Mutating a nanobody against a bacterial ABM domain

The target was a bacterial protein containing an ABM (antibiotic biosynthesis monooxygenase) domain, and the binder was a nanobody, the single variable domain of a heavy-chain antibody.

Target sequence: MMYATLLTLNLGPGMRSVAEKLADQFTLVIRGMKGFKSQIHFGDETAGEYSSVTIYESKEDAEASMTANRPKLEQAIKDIVKGPPTIKIYEVYEPKT

Starting nanobody: QVQLVESGGGLVQPGRSLRLSCAASGYTVDYFGRAWYRQAPGKQRELVASINFIGKIKYADSVKGRFTISRDNGKNTVYLQMNSLKPEDTAVYYCNVAFDIYWGQGTQVTVSS

Predicted structure:
């Protein structure tokens, strides 16, 4: 059973270039995590909200990645974030048709 | 893959200066967080200086006012200018990109009479 993590940051409006730089850096870290399958980044610049979905081979892999990387993320953004990042874990379902 | 190569280490007398360089290849990292760490024999690796991804600089208290981290636009290289060196600065110095994922091989700095 694959699992997805949804990470969301609120940086406020005008922070698109900062969010892109952060994503570029964290992509290098995340791609090296055990069980990594894929990741997409998306956002709403008007709302200043930026997210990623990362797919892992298992729940354990997703949880290990969150535990390892959440403190790094929080330290990196502490001066610019509009509240704590949210991270949630979901089961993956792939439609059959 | 990012490859990091440190250079500029050596043996120097107390009070002298050295400039370390860390050249990255394989991927452009000019705007990534960059850092210098050091490890003395029998000690844990410690942060010396960093520039984070938005350009904010930090120094260890033990090197503030003596060491300066900088980067060269377009050369994919970060520097550590080390002035007023002390015997306590003796260590292997490592550069790092993307938190703890990519490390260089290290360059030895020895400060001795």
């Amino acid at each position: 059973m694959m699992y997805a993590t949804l990470l969301t940051l609120n940086l406020g409006p005008g922070m698109r270039s900062v969010a892109e730089k952060l994503a570029d850096q964290f992509t290098l870290v995340i791609r090296g995590m055990k069980g990594f399958k894929s990741q997409i980044h998306f956002g709403d610049e008007t709302a200043g909200e930026y997210s990623s979905v990362t797919i892992y081979e298992s729940k354990e892999d997703a949880e290990a990645s969150m535990t390892a990387n959440r403190p790094k993320l929080e330290q990196a953004i502490k001066d610019i974030v509009k509240g704590p990042p949210t991270i949630k874990i979901y089961e993956v379902y792939e439609p059959k048709t | 893959q990012v490859q990091l190569v440190e250079s500029g280490g050596g043996l120097v007398q107390p009070g002298r200066s050295l400039r370390l360089s860390c050249a990255a290849s394989g991927y452009t990292v000019d705007y990534f967080g960059r850092a210098w760490y050091r490890q003395a024999p029998g000690k844990q690796r410690e942060l010396v200086a960093s520039i984070n991804f938005i350009g904010k600089i930090k120094y260890a208290d033990s090197v503030k006012g003596r060491f300066t981290i900088s980067r060269d636009n377009g050369k994919n290289t970060v520097y550590l200018q080390m002035n007023s060196l002390k015997p306590e600065d003796t260590a292997v110095y490592y550069c790092n990109v993307a938190f703890d994922i990519y490390w260089g091989q290290g360059t030895q700095v020895t400060v001795s009479s």

The site was mostly helical. One stretch of the target offered the hydrophobic side chains V18, L22, L28 and V29 among the polar K21, D24 and Q25. A second supplied K72, Q75, A76 and K78, followed by D79 and I80 in a loop. Nanobody positions are numbered sequentially here, without an antibody numbering scheme.

The structures were predictions, and every verdict on binding was computed from them rather than measured. Each round mutated the incumbent, the best design up to that point, and was judged against it.

Round 1 made K58R in CDR2, which was predicted to strengthen binding. The lysine had only grazed the target's Q75, and the arginine lay near the target's K78. Two neighboring positive charges would normally repel, so these contacts did not explain the gain. The variant became the incumbent.

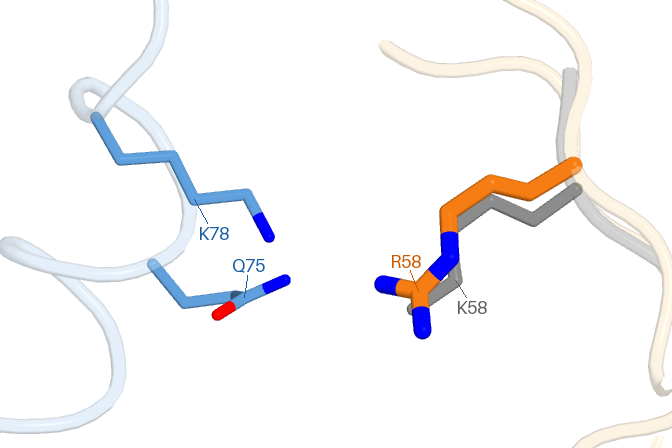
K58R beside the target's Q75 and K78, with the old side chain in gray, the new one in orange and target residues in blue. In every panel, a dashed line is a polar contact in that particular model; only those that persist from model to model count as bonds in the text.

Round 2 tried F99Y in CDR3 and gave a much poorer predicted binder. The phenylalanine had rested against the target's Q25, F26, V29 and A76, whereas the variant could not be placed on the target with confidence. Tyrosine adds only a hydroxyl, which suggests that this largely nonpolar patch lacked the room or a hydrogen-bond partner for it. F99 stayed.

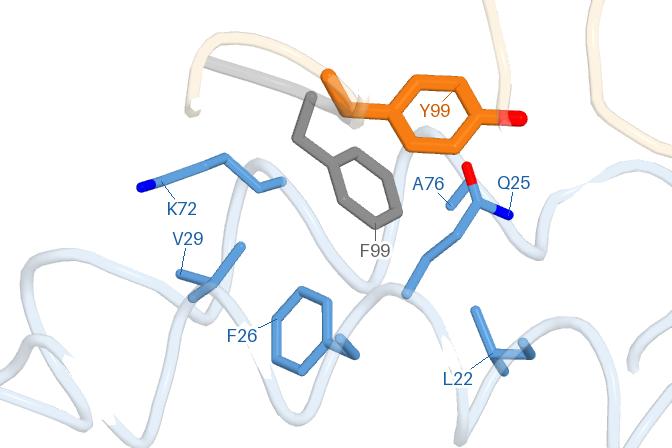
F99Y laid onto the earlier design's pose, among the target's L22, Q25, F26, V29, K72 and A76.

In round 3, F32A in CDR1 was computed to be highly unfavorable. The ring had covered the target's D24, Q25 and L28, and with only a methyl group in its place no reliable complex emerged. This incumbent apparently depended on that packing, and the mutation was dropped.

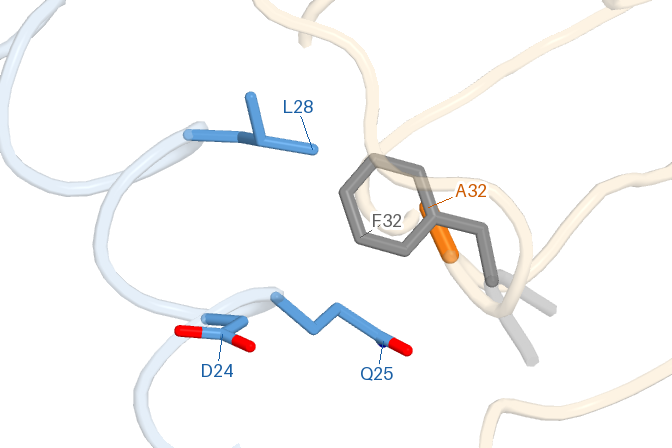
F32A with the target's D24, Q25 and L28.

F53Y, in round 4, was predicted to weaken binding sharply. This CDR2 phenylalanine had sat among the target's V18, K21, L22 and A76, and the tyrosine variant had no dependable pose. A hydroxyl is costly to bury among hydrocarbon groups and also lengthens the side chain, either of which could have mattered. It was discarded.

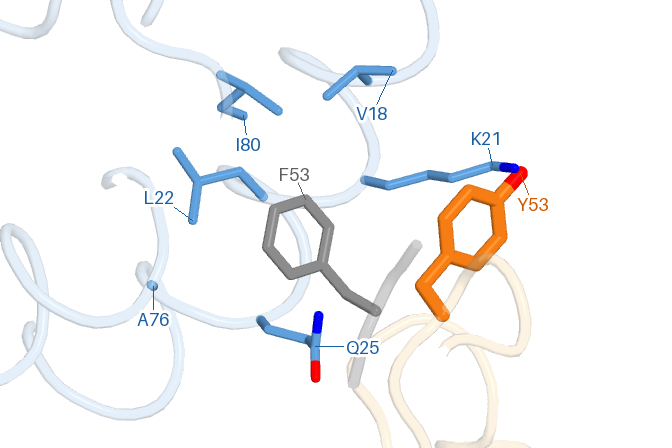
F53Y laid onto the earlier design's pose, with the target's V18, K21, L22, Q25, A76 and I80.

Round 5 tested F53W, which was expected to hurt badly. The phenylalanine's contacts again gave way to an uncertain placement. Tryptophan is largely hydrophobic, so this result pointed toward size or shape as a constraint at position 53. The incumbent stood.

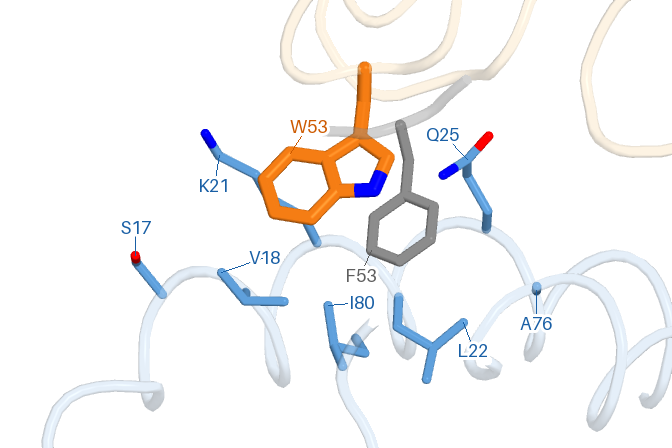
F53W laid onto the earlier design's pose, with the target's S17, V18, K21, L22, Q25, A76 and I80.

Round 6 paired I54M in CDR2 with I101K in CDR3, producing a far poorer predicted binder. The isoleucines had touched the target's V18 and V29, respectively, and the double mutant found no convincing pose. Methionine is more flexible than isoleucine, and lysine brought a charge to a hydrophobic contact. Either could have been responsible, and neither was kept.

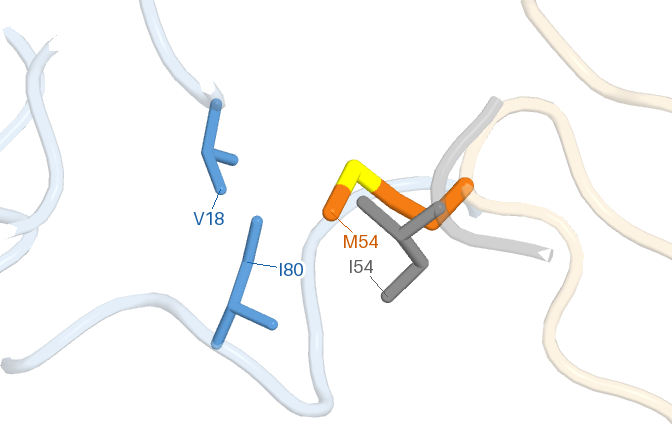
I54M near the target's V18 and I80.

In round 7, G33D in CDR1 was computed to be favorable. Glycine had hydrogen-bonded to the target's Q25 through its backbone. Aspartate preserved that bond, added a second and packed against the same glutamine. A carboxylate is a good acceptor for a glutamine's amide hydrogens, so the gain plausibly came from building on an existing contact. This design took over as the incumbent.

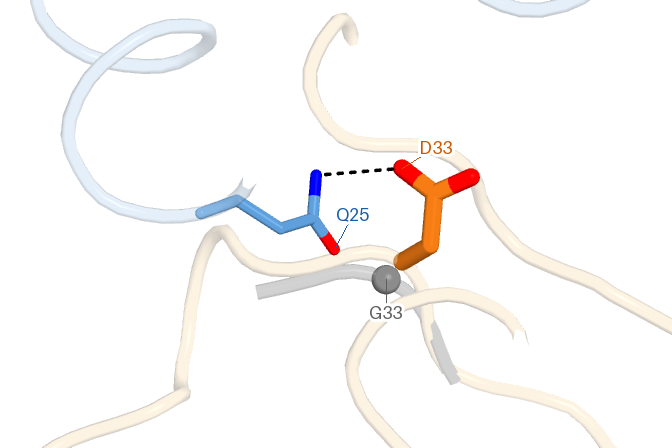
G33D and the target's Q25.

Round 8 combined Y31R in CDR1 with F53I, and the result was a better predicted binder. Y31 had met the target's K21 and D24 in the starting design but by now had no consistent partner. Arginine lay along K21 and formed a salt bridge with D24. At position 53, the smaller isoleucine kept the ring's contacts with the target's K21, L22 and I80 while giving up A76.

Nearby, the nanobody's N52 gained a hydrogen bond to the target's D79, and I54 settled against D79 and I80. The charge pair and a closer CDR2 fit were both reasonable explanations, but their shares could not be separated. Both mutations were carried forward.

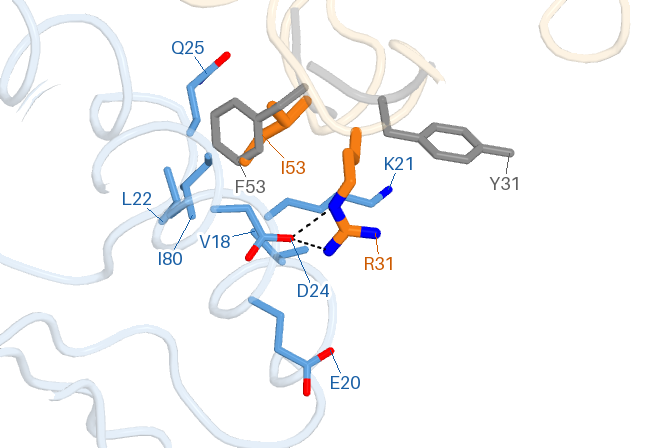
F53I and Y31R with the target's V18, E20, K21, L22, D24, Q25 and I80.

Round 9 introduced T28A, F32A and R34E in CDR1, together predicted to strengthen binding. Nanobody positions 28 and 34 had no lasting target contact before or after. A32 retained only Q25 of the ring's three partners, but the nanobody's Y27 now reached the target's L28, its R31 packed against D24, and F99 added Q75. I101 lost a contact with L28.

F32A had been computed to be highly unfavorable in round 3, so its effect evidently depended on the surrounding sequence. Perhaps Y27 and the arginine now covered surface that the ring had vacated. No single mutation could take the credit, and all three entered the incumbent.

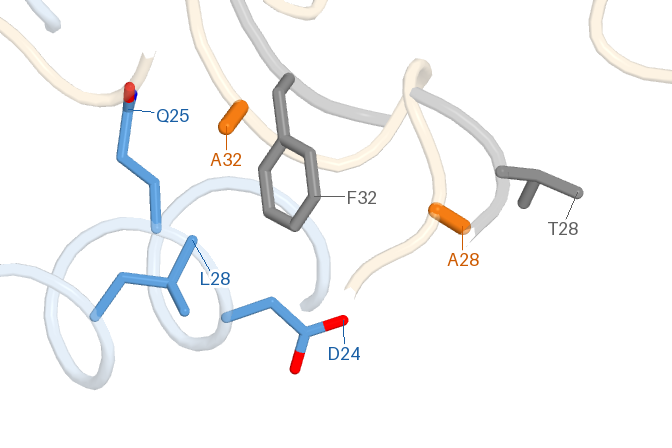
F32A and T28A with the target's D24, Q25 and L28.

Round 10 brought together Y27D, A32V and N52G, a set expected to hurt considerably. The original residues had contacted the target's L28, Q25 and D79, respectively, and the variant's position on the target was uncertain. Aspartate is a poor partner for leucine, valine needs more room than alanine, and glycine has no side chain for hydrogen bonding. Any of these might have contributed, and the set was rejected.

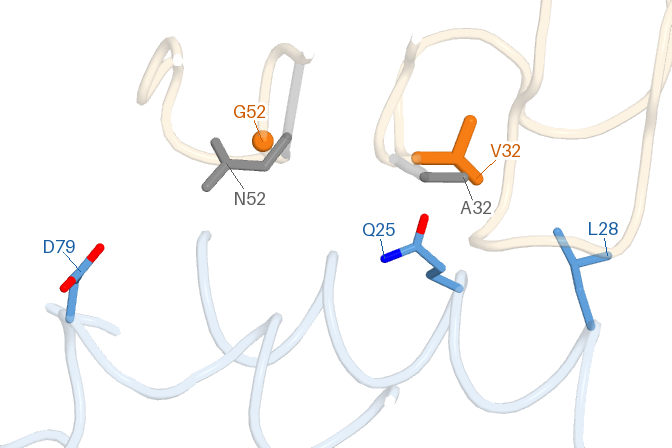
A32V and N52G with the target's Q25, L28 and D79.

The round 11 pair, I53W and F99I, was computed to be strongly unfavorable. Tryptophan spread across the target's V18, K21, L22, Q25 and A76, but I99 kept only K72 from a patch that had also included Q25, V29, Q75 and A76. The nanobody's R31 gained a backbone bond to Q25, while the N52–D79, I54–V18 and A32–Q25 contacts disappeared. The bulky tryptophan may have displaced its neighbors as the isoleucine left its own patch underfilled. The incumbent was retained.

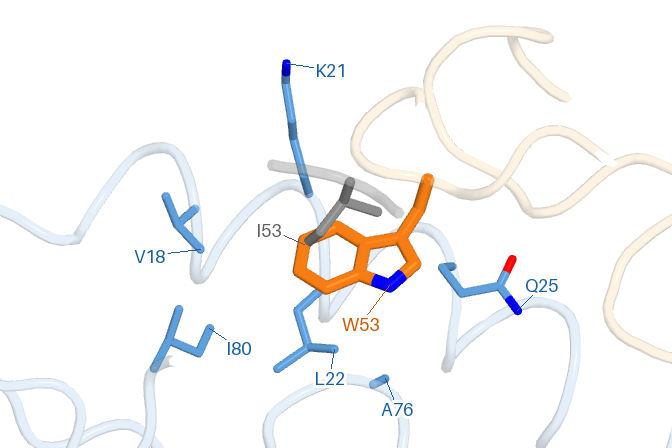
I53W among the target's V18, K21, L22, Q25, A76 and I80.

A32H, in round 12, yielded a much poorer predicted binder. Histidine kept alanine's contact with the target's Q25 and added L28. The nanobody's A98 also reached L28 and its D30 made a backbone hydrogen bond to K21, while F99 lost Q75. These changes did not readily account for so large a setback, a reminder that added contacts need not mean a better fit. A32 remained.

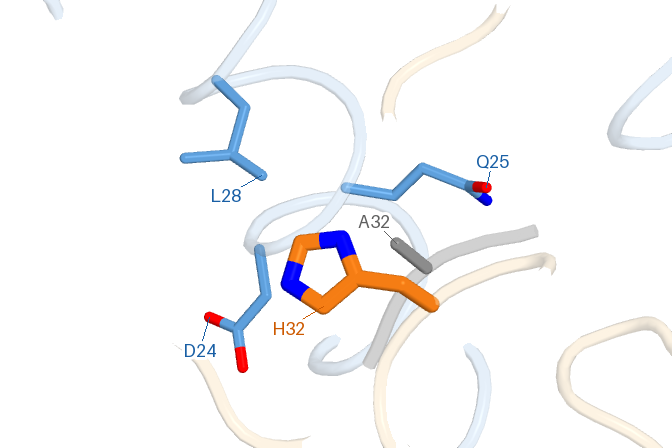
A32H with the target's D24, Q25 and L28.

Round 13 made Y27K in CDR1 and Y102F in CDR3, which were predicted to weaken binding greatly. Both tyrosines had leaned on the target's L28. F102 still did, but K27 found no stable partner, and F99 slipped away from Q75. Losing one ring from the leucine was the more visible change, although a role for the missing Y102 hydroxyl could not be excluded. Both tyrosines stayed.

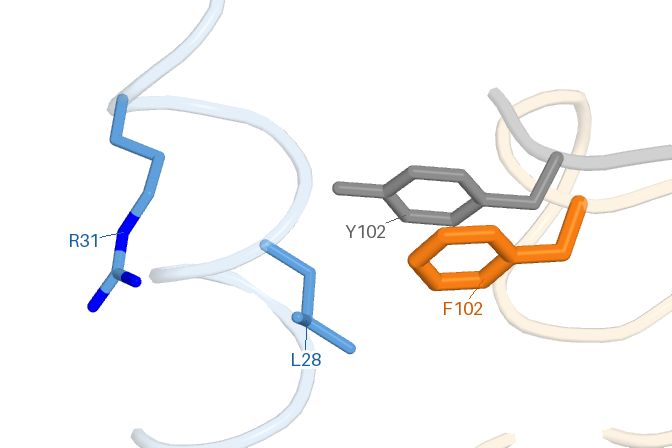
Y102F beside the target's L28 and R31.

In round 14, D33N, I53S and F99L made a far poorer predicted binder. N33 preserved both hydrogen bonds to the target's Q25 but no longer packed against it, and S53 touched only L22. L99 met Q25, F26 and K72, with a backbone bond to the last, but lost V29, Q75 and A76. I101 gained L28, while the nanobody's R31 and A32 lost their packing. Shrinking two central hydrophobic side chains probably loosened the interface, though the individual effects were unresolved. None was adopted.

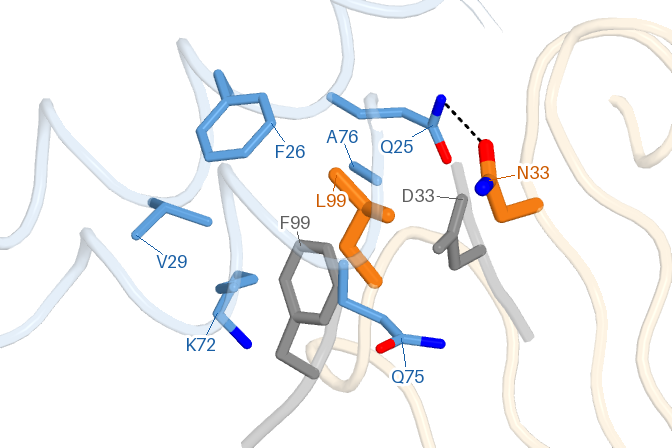
F99L and D33N with the target's Q25, F26, V29, K72, Q75 and A76.

Round 15 applied R31T, N52G and R58K, a combination computed to be very unfavorable. In the incumbent, R31 formed a salt bridge with the target's D24, N52 hydrogen-bonded to D79, and R58, still near K78, now also paired with D79. The variant had no trustworthy pose. Disturbing the partners of both aspartates at once was a likely cause, even though lysine kept the positive charge. The incumbent was unchanged.

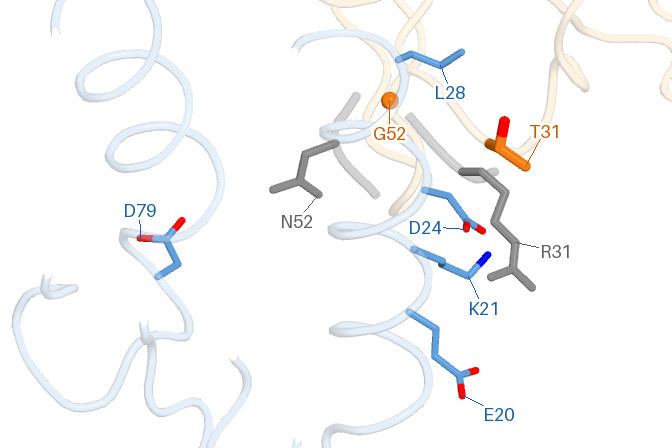
R31T and N52G with the target's E20, K21, D24, L28 and D79.

Round 16 joined R58G with A98T in CDR3, and the pair was expected to hurt. Threonine pressed on the target's Q25, L28 and V29, which alanine had only brushed, but F99 lost Q25. Glycine gave up the arginine's salt bridge with D79, and N52 and I54 also left that residue. This suggested that R58 helped hold CDR2 against the target's loop, though neither mutation was tested alone. Both were set aside.

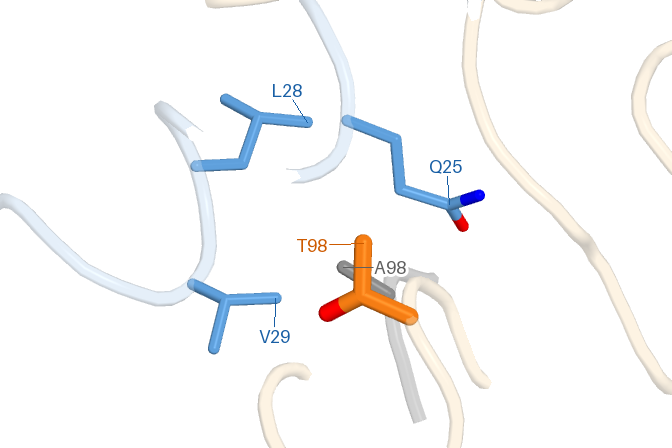
A98T against the target's Q25, L28 and V29.

The best design overall was the round 9 incumbent, carrying T28A, Y31R, F32A, G33D, R34E, F53I and K58R. It had a confidently modelled interface and was a far better predicted binder than the starting nanobody.

Final nanobody: QVQLVESGGGLVQPGRSLRLSCAASGYAVDRADEAWYRQAPGKQRELVASINIIGKIRYADSVKGRFTISRDNGKNTVYLQMNSLKPEDTAVYYCNVAFDIYWGQGTQVTVSS

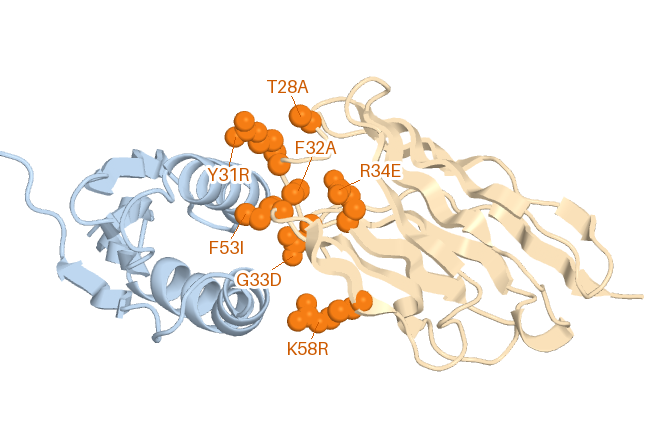
The whole final complex, with the target in pale blue, the nanobody in pale orange and side chains that differ from the start as orange spheres.

Against this target, the predictions favored well-fitted hydrophobic side chains surrounded by specific polar partners. On the nanobody, that meant phenylalanine at 99 between the target's V29 and A76, a medium-sized hydrophobic residue such as isoleucine at 53 against L22 and I80, and isoleucines at 54 and 101 against V18 and V29. Tyrosines at 27 and 102 covered the target's L28, with a small alanine at 32 in the final CDR1. The favored polar partners were aspartate at 33 for the target's Q25, arginine at 31 for D24, and asparagine at 52 with arginine at 58 for D79. The nanobody's D100 paired with K72, but was never varied.

The predictions argued against tyrosine or tryptophan at 53, tyrosine at 99, and histidine in place of alanine at 32. With less certainty, because the mutations came in groups, they also disfavored smaller side chains at 99, serine at 53, charges at 27 or 101, and removing the partners of the target's D24 and D79.